The target is an anti-sigma factor antagonist from Streptosporangiaceae.

Target sequence: MVTWTIHTPGSTQWTVLSLRGELDLYAVDELRRPVLTAIAAHGPWLAVDLTAVNFIDTTGLGMLVRLLNKLREKNGDLALIGPRGQVKRILQWTNLNRLFPVFDSAAAIPEPARN

Starting minibinder: SDEDVEEIIEEMKEKVKGSSPEVRRLFYKALEVYEEFKRENGGSSEAALDFLLDVYAAILRLDQ

The two are predicted to dock like this:
């Protein structure tokens, strides 16, 4: 079971998707449309806030990697905010933490380069 | 089929021989994860291959 909120860009170009609960097959199915809509509306710079996520499985990891690739194809990026506990351990075990920029908070995320 | 998936993986292995040590290390870790994902998805090589292909595309960008 996952709940989410989407925070539109304020002083940065990053859209923040805040998640709570478990990022699994059912969460991936629920998030597909809201995420695509947010990208279409606000651009290809997405931060996924994982601070309230207590579990991720292989389907959830797959979504993050697929989304990273799609955003980078659109000259954007995917950042992760605050993985901890099981989520942090599985990102480290899989070495996927090497693929994503990871930050402690949305405020710590650099603005995308303009030039 | 499983045989087609194995051929694709062998092609990736050949290609990463020319990559940096970091990319090769990440690729072979991704193969470990691939086997775990295959087991979690009822042994389906196709679902696990999709994950491996996505990771492969992402790690190749590190050689830029």
């Amino acid at each position: 079971m996952v709940t989410w909120t989407i925070h539109t860009p304020g002083s940065t170009q990053w859209t923040v998707l805040s998640l709570r609960g478990e990022l699994d097959l059912y969460a991936v199915d629920e998030l597909r449309r809201p995420v695509l809509t947010a990208i279409a509306a606000h651009g290809p710079w997405l931060a996924v806030d994982l601070t309230a996520v207590n579990f991720i499985d292989t389907t959830g990891l797959g979504m993050l990697v697929r989304l990273l690739n799609k955003l980078r194809e659109k000259n954007g990026d995917l950042a992760l905010i605050g993985p901890r506990g099981q989520v942090k351990r599985i990102l480290q075990w899989t070495n996927l933490n090497r693929l994503f920029p990871v930050f402690d908070s949305a405020a710590a995320i650099p603005e995308p380069a303009r030039n | 089929s499983d045989e087609d998936v194995e051929e694709i993986i062998e092609e990736m292995k050949e290609k990463v021989k020319g990559s940096s040590p970091e990319v090769r290390r990440l690729f072979y870790k991704a193969l470990e994860v691939y086997e775990e994902f295959k087991r979690e998805n009822g042994g389906s090589s196709e679902a696990a291959l999709d994950f491996l292909l996505d990771v492969y595309a992402a790690i190749l960008r590190l050689d830029q």

All structures and binding effects described here are computed, not measured.

The first design makes the binder replacements Leu26→Ala and Phe51→Trp. Leu26, in helix 2, rests against target Asn95 and Arg98, and Phe51, in helix 3, against target Gly62 and Leu96. The variant shows a predicted loss in affinity, so the starting binder remains the current lead. No reliable pose emerges; alanine may leave a gap, or tryptophan may crowd the interface.

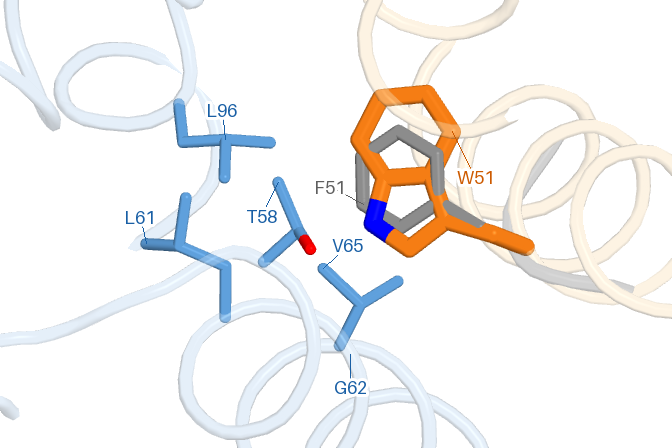
Phe51→Trp is shown with the old side chain gray, the new one orange, and target Thr58, Leu61, Gly62, Val65 and Leu96 blue. Only one of the repeated predictions is pictured each time, with dashes for its possible hydrogen bonds; the text goes by what most predictions agree on, which may be fewer bonds.

Asp4→Glu changes a helix 1 residue with no lasting target contact, and Ala57→Lys a helix 3 residue that grazes target Asn69. Carrying both, the modelled complex appears more stable, and this design becomes the current lead. Glu4 stays uninvolved, while Lys57 lies along target Asn69 and forms a salt bridge with target Glu73. Lysine's reach and positive charge probably account for the gain.

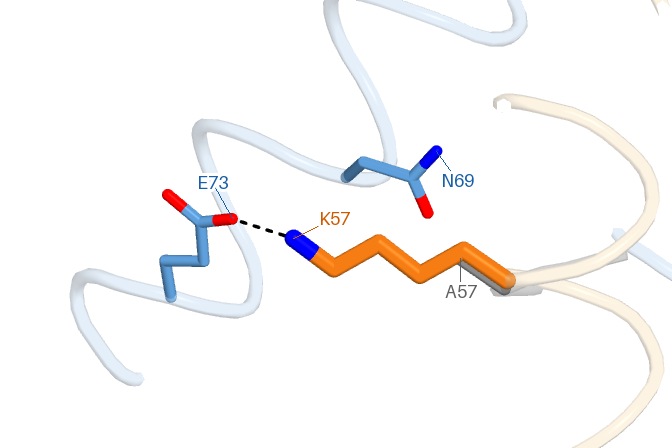
Ala57→Lys is shown with target Asn69 and Glu73.

Asp54→Trp and Val55→Phe alter neighbors in helix 3. Asp54 touches target Val65, pairs with Arg66 and has a backbone hydrogen bond to Asn69; Val55 meets target Val65 and Leu96. Introducing both sharply lowers predicted affinity, and neither is kept. The binder cannot be placed with confidence, perhaps because these closely apposed helices lack room for two added rings.

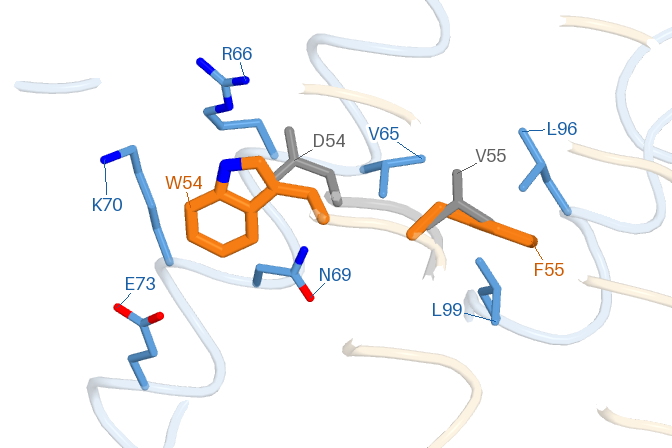
Asp54→Trp and Val55→Phe are laid onto the earlier pose, with target residues including Val65, Arg66, Asn69 and Leu96.

Glu22→Gln comes with Leu62→Lys. Glu22, in helix 2, forms a salt bridge with target Arg98, and Leu62, in helix 3, brushes target Arg98 and Leu99. This variant loses predicted affinity and is set aside. Neither new residue holds a contact, and binder Val55 and Ile59 part from target Leu96 and Leu99, respectively. Lost charge pairing and hydrophobic contact may both contribute.

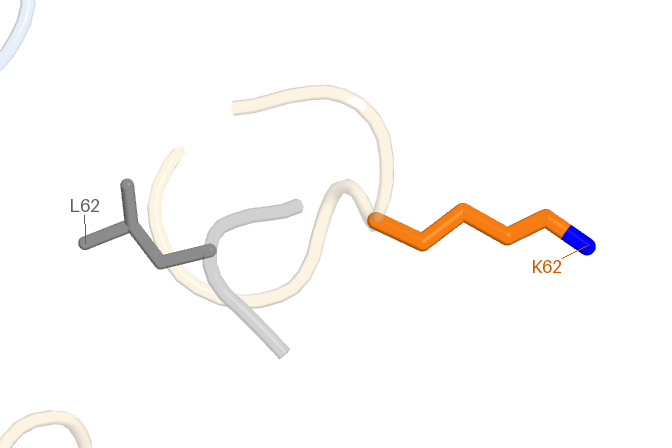
Leu62→Lys is shown with the old binder laid onto the new pose and no target residue near enough to draw.

In helix 3, Asp50→Glu lengthens a residue that skims target Arg66, and Lys57→Ser shortens the partner of target Asn69 and Glu73. The computed result is a loss in affinity, leaving the current lead unchanged. Glu50 gains nothing, and Ser57 only grazes target Asn69. The missing salt bridge is the likely cause, consistent with the earlier gain.

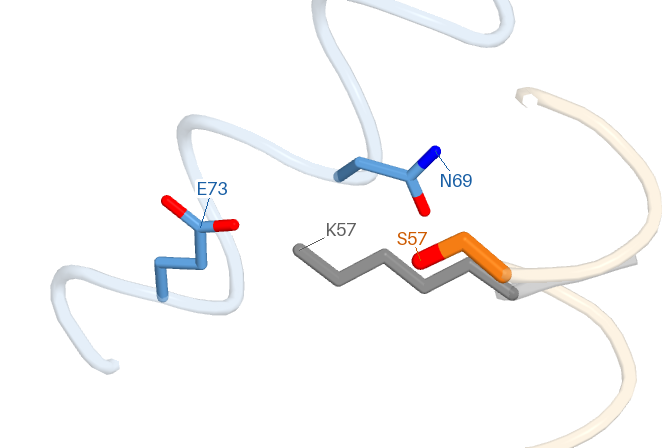
Lys57→Ser is shown with target Asn69 and Glu73.

Asp54→Ala replaces the residue facing target Val65, Arg66 and Asn69, while Leu60→Met changes a helix 3 position without steady contact. With both, the complex is predicted to be more stable, making this the current lead. Ala54 gives up the salt bridge but retains target Val65 and the backbone bond to Asn69; Met60 remains uninvolved. Binder Glu36 and Phe37 gain target Trp93 and Leu61, while binder Val55 and Ala58 lose target Leu96 and Leu99. A smaller residue 54 may let the binder settle more favorably.

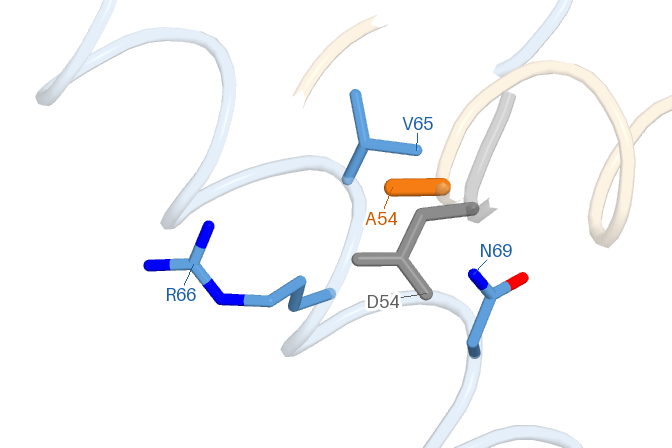
Asp54→Ala is shown with target Val65, Arg66 and Asn69.

Val33→Tyr and Ala54→Leu enlarge two contact residues: Val33, in helix 2, sits against target Trp93 and Thr94, and Ala54 against target Val65. Introducing them greatly lowers expected affinity, and the current lead stands. No dependable pose results, suggesting that one or both sites cannot take the bulk.

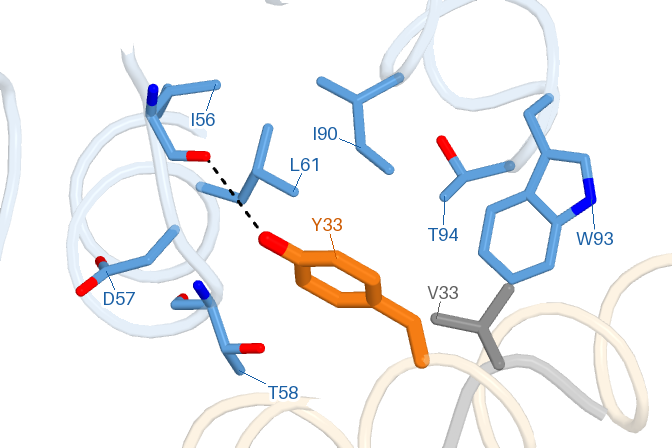
Val33→Tyr is shown with target residues including Thr58, Leu61, Ile90, Trp93 and Thr94.

Phe37→Ser is paired with Ala48→Tyr. Phe37, in helix 2, covers target Thr58 and Leu61, while Ala48, in helix 3, just reaches that threonine. The variant is predicted to lose affinity and is dropped. Ser37 hydrogen-bonds to target Thr58 and Tyr48 leans on it, but binder Lys29 loses its bond to the backbone of target Trp93. The new contacts apparently cannot repay the loss of this bond and the phenyl ring.

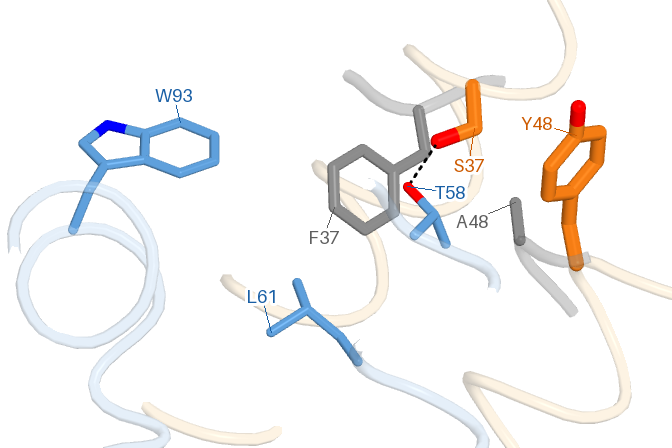
Phe37→Ser and Ala48→Tyr are shown with target Thr58, Leu61 and Trp93.

Leu26→Ile and Val33→Leu reshape helix 2, where Leu26 meets target Asn95 and Arg98, and Val33 meets target Trp93 and Thr94. Evaluated against the target, the design shows a predicted loss in affinity and is not retained. Leu33 keeps both partners, but Ile26 loses target Arg98, and binder Lys29 loses its backbone bond and its contact with target Asn95. Shape seems to matter here as well as hydrophobicity.

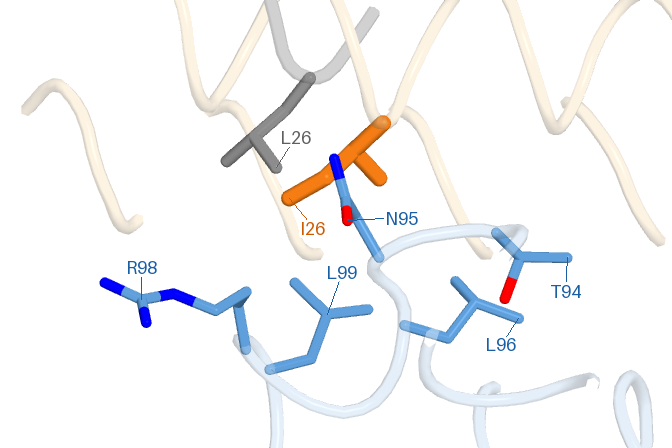
Leu26→Ile is shown with target Thr94, Asn95, Leu96, Arg98 and Leu99.

Val33→Leu next accompanies Glu36→Leu, changing two helix 2 residues that touch target Trp93. Carrying these, the modelled complex appears far less stable than the current lead, which stays. Leu33 holds its contacts, but Leu36 scarcely reaches the tryptophan, and binder Phe37 and Phe51 lose target Leu61 and Leu96. The pair may disturb the seating of those aromatic rings.

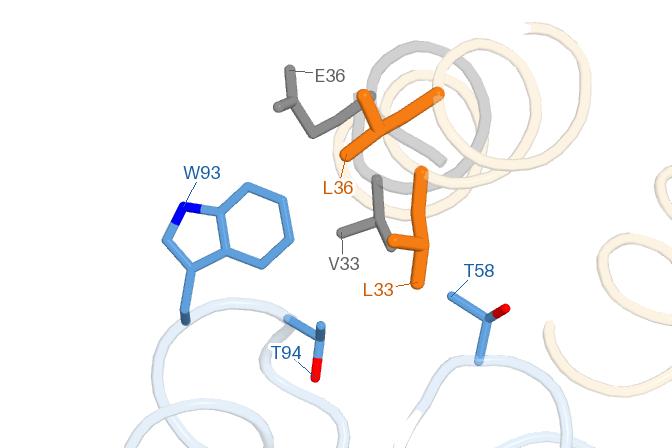
Val33→Leu and Glu36→Leu are shown with target Thr58, Trp93 and Thr94.

Glu22→Leu and Arg25→Glu alter helix 2 beside target Arg98, which pairs with binder Glu22 and lies near the like charge of binder Arg25. Introducing both raises predicted affinity, and the design becomes the current lead. Glu25 takes over the salt bridge, while Leu22 only brushes the arginine. The likely benefit is keeping an attraction while removing a repulsion.

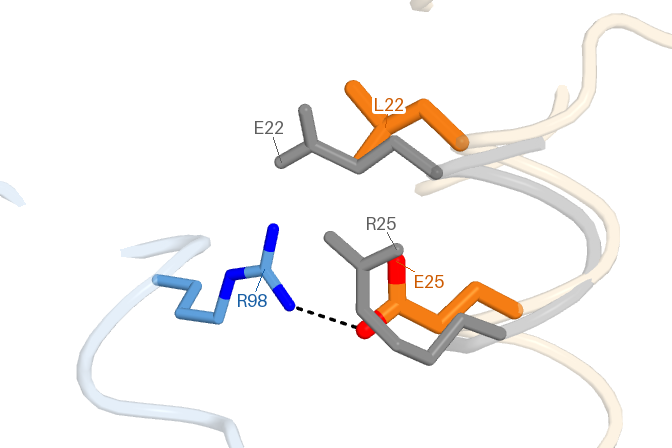
Arg25→Glu and Glu22→Leu are shown with target Arg98.

Arg39→Ala changes a helix 2 residue with no steady target contact, and Ala48→Tyr one that grazes target Thr58. This variant loses much predicted affinity and is discarded. Ala39 stays uninvolved, Tyr48 still only grazes the threonine, and binder Phe51 gains target Gly62. These contacts do not explain the loss.

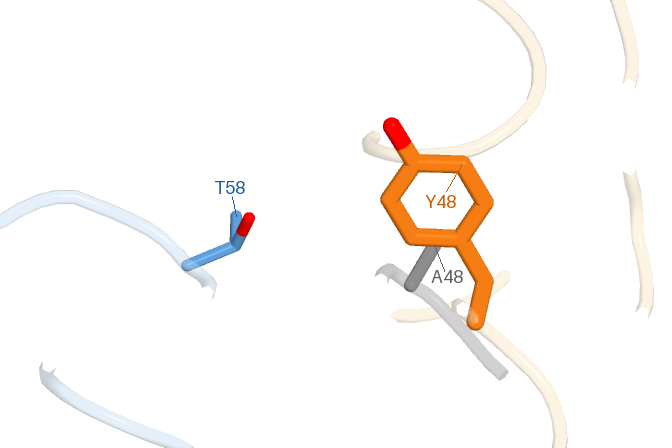
Ala48→Tyr is shown with target Thr58.

Val33→Leu is combined with Leu62→Arg. Val33 rests on target Trp93 and Thr94, whereas Leu62 now has no lasting contact. The prediction is a large loss in affinity, so neither carries forward. Without a trustworthy pose the cause is uncertain, though every design containing Leu33 has fared worse.

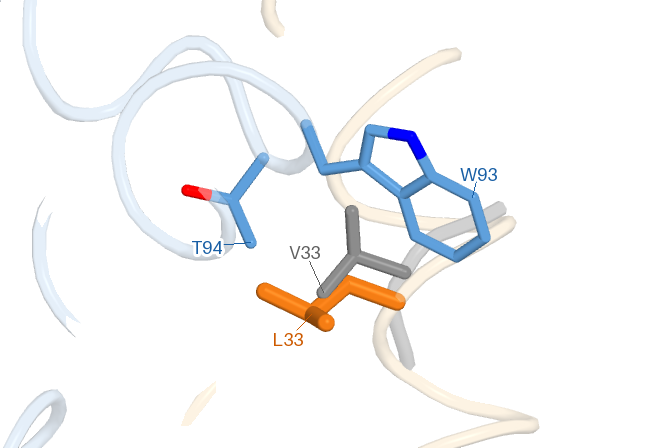
Val33→Leu is shown with target Trp93 and Thr94.

Leu26→Ile, at the contact with target Asn95 and Arg98, is joined by Leu62→Arg at the uninvolved helix 3 position. With these, the complex is computed to be much less stable, and the current lead holds. Arg62 hydrogen-bonds to the backbone of target Arg98, but Ile26 only skims the surface, and binder Glu36 and Phe37 lose target Trp93 and Leu61. Isoleucine branches nearer the backbone than leucine, which may unseat helix 2.

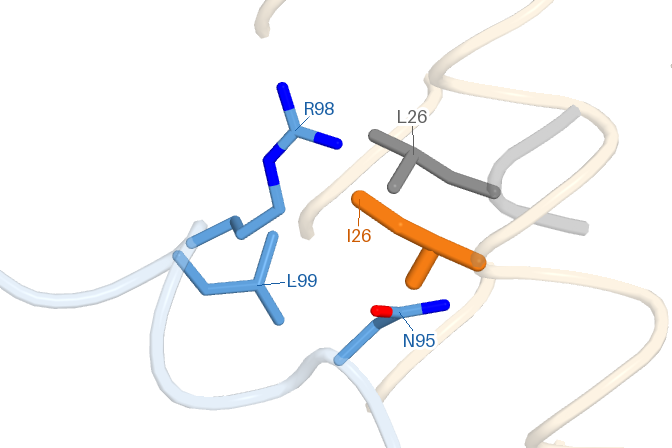
Leu26→Ile is shown with target Asn95, Arg98 and Leu99.

Ala48→Tyr and Asp50→Ser replace residues in marginal contact with target Thr58 and Arg66, respectively. Introducing them lowers predicted affinity steeply, and both are left behind. Tyr48 settles against the threonine, while Ser50 remains marginal. The contacts offer no clear explanation, although removing a negative charge near arginine could contribute.

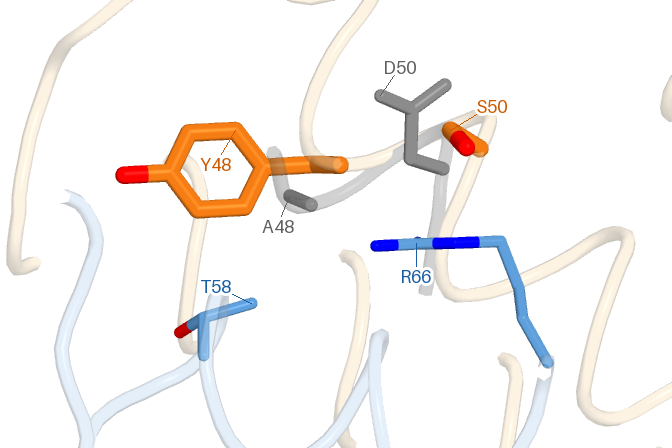
Ala48→Tyr and Asp50→Ser are shown with target Thr58 and Arg66.

Leu26→Ile and Asp50→Ser together change the leucine on target Asn95 and Arg98 and the aspartate near target Arg66. The variant loses a great deal of expected affinity and is not adopted. Ser50 hydrogen-bonds to target Arg66, but Ile26 shifts to target Leu99, binder Lys29 loses its backbone bond, and binder Val33 leaves target Thr94. Disturbed helix 2 packing is again a plausible cause.

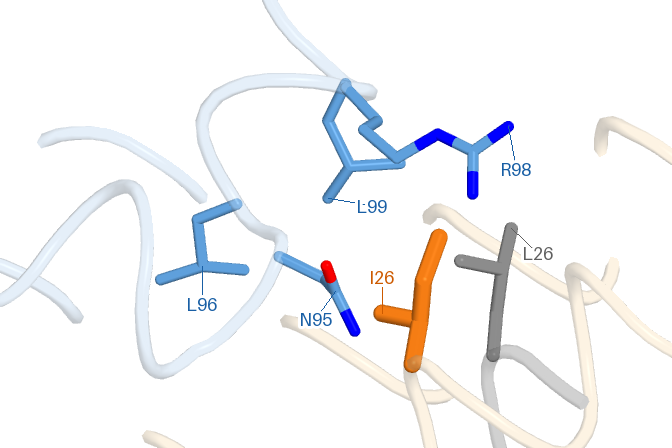
Leu26→Ile is shown with target Asn95, Leu96, Arg98 and Leu99.

Glu25→Asp shortens the partner of target Arg98, and Val33→Ile enlarges the residue on target Trp93 and Thr94. The design shows a large predicted loss in affinity, and the current lead is kept. Asp25 trades the salt bridge for a hydrogen bond to target Asn95, while Ile33 exchanges target Thr94 for Thr58. Aspartate may be too short, or isoleucine too bulky.

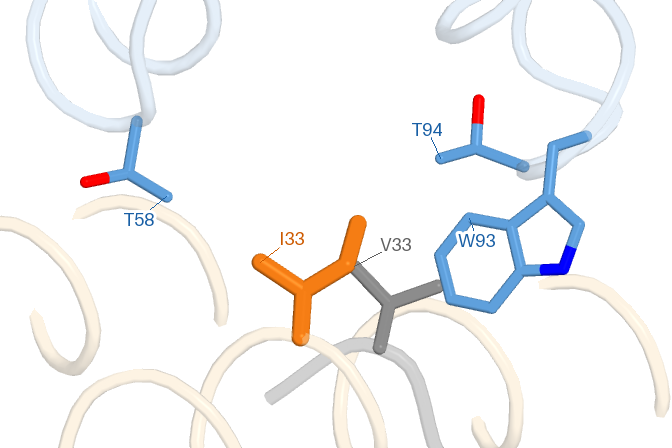
Val33→Ile is shown with target Thr58, Trp93 and Thr94.

The best design overall carries Asp4→Glu, Glu22→Leu, Arg25→Glu, Asp54→Ala, Ala57→Lys and Leu60→Met. It is predicted to bind far better than the starting binder, with a confidently modelled interface.

Final sequence: SDEEVEEIIEEMKEKVKGSSPLVRELFYKALEVYEEFKRENGGSSEAALDFLLAVYKAIMRLDQ

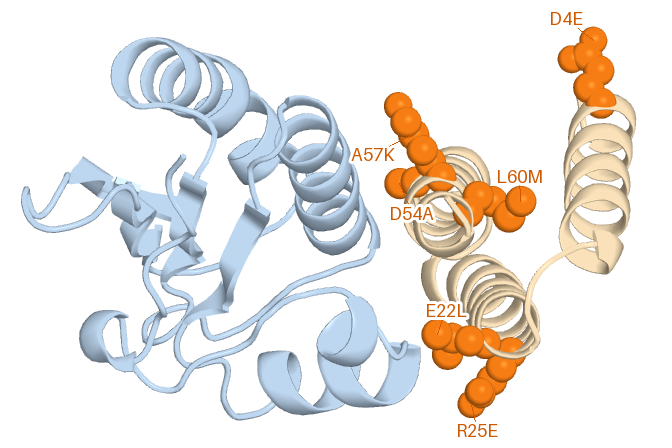
The final complex is shown with the target pale blue, the binder pale orange and the changed side chains as orange spheres.

The predictions favor a closely fitted, largely hydrophobic center flanked by complementary charges. On binder helix 2, that means leucine at 26 against target Asn95 and Arg98, compact valine at 33 against target Trp93 and Thr94, and phenylalanine at 37 against target Thr58, Leu61 and Trp93. The long polar side chains of binder Lys29 and Glu36 also line that tryptophan, with Lys29 bonding to its backbone. On helix 3, Phe51 covers target Leu61 and Leu96, small Ala54 and Val55 meet target Val65, and Ile59 meets target Leu99. At the edges, the favored binder residues are Glu25 for target Arg98, Lys57 for target Glu73 and Arg61 for the backbone of target Arg72.

The predictions disfavor designs with larger residues at binder positions 33, 51, 54 or 55, alanine or isoleucine at 26, serine at 37, tyrosine at 48, or shortened salt-bridge partners. They also argue against positive charge at 25. Because replacements come in pairs throughout, each single-position preference is an inference, best supported where it recurs, as at 26, 33 and 48.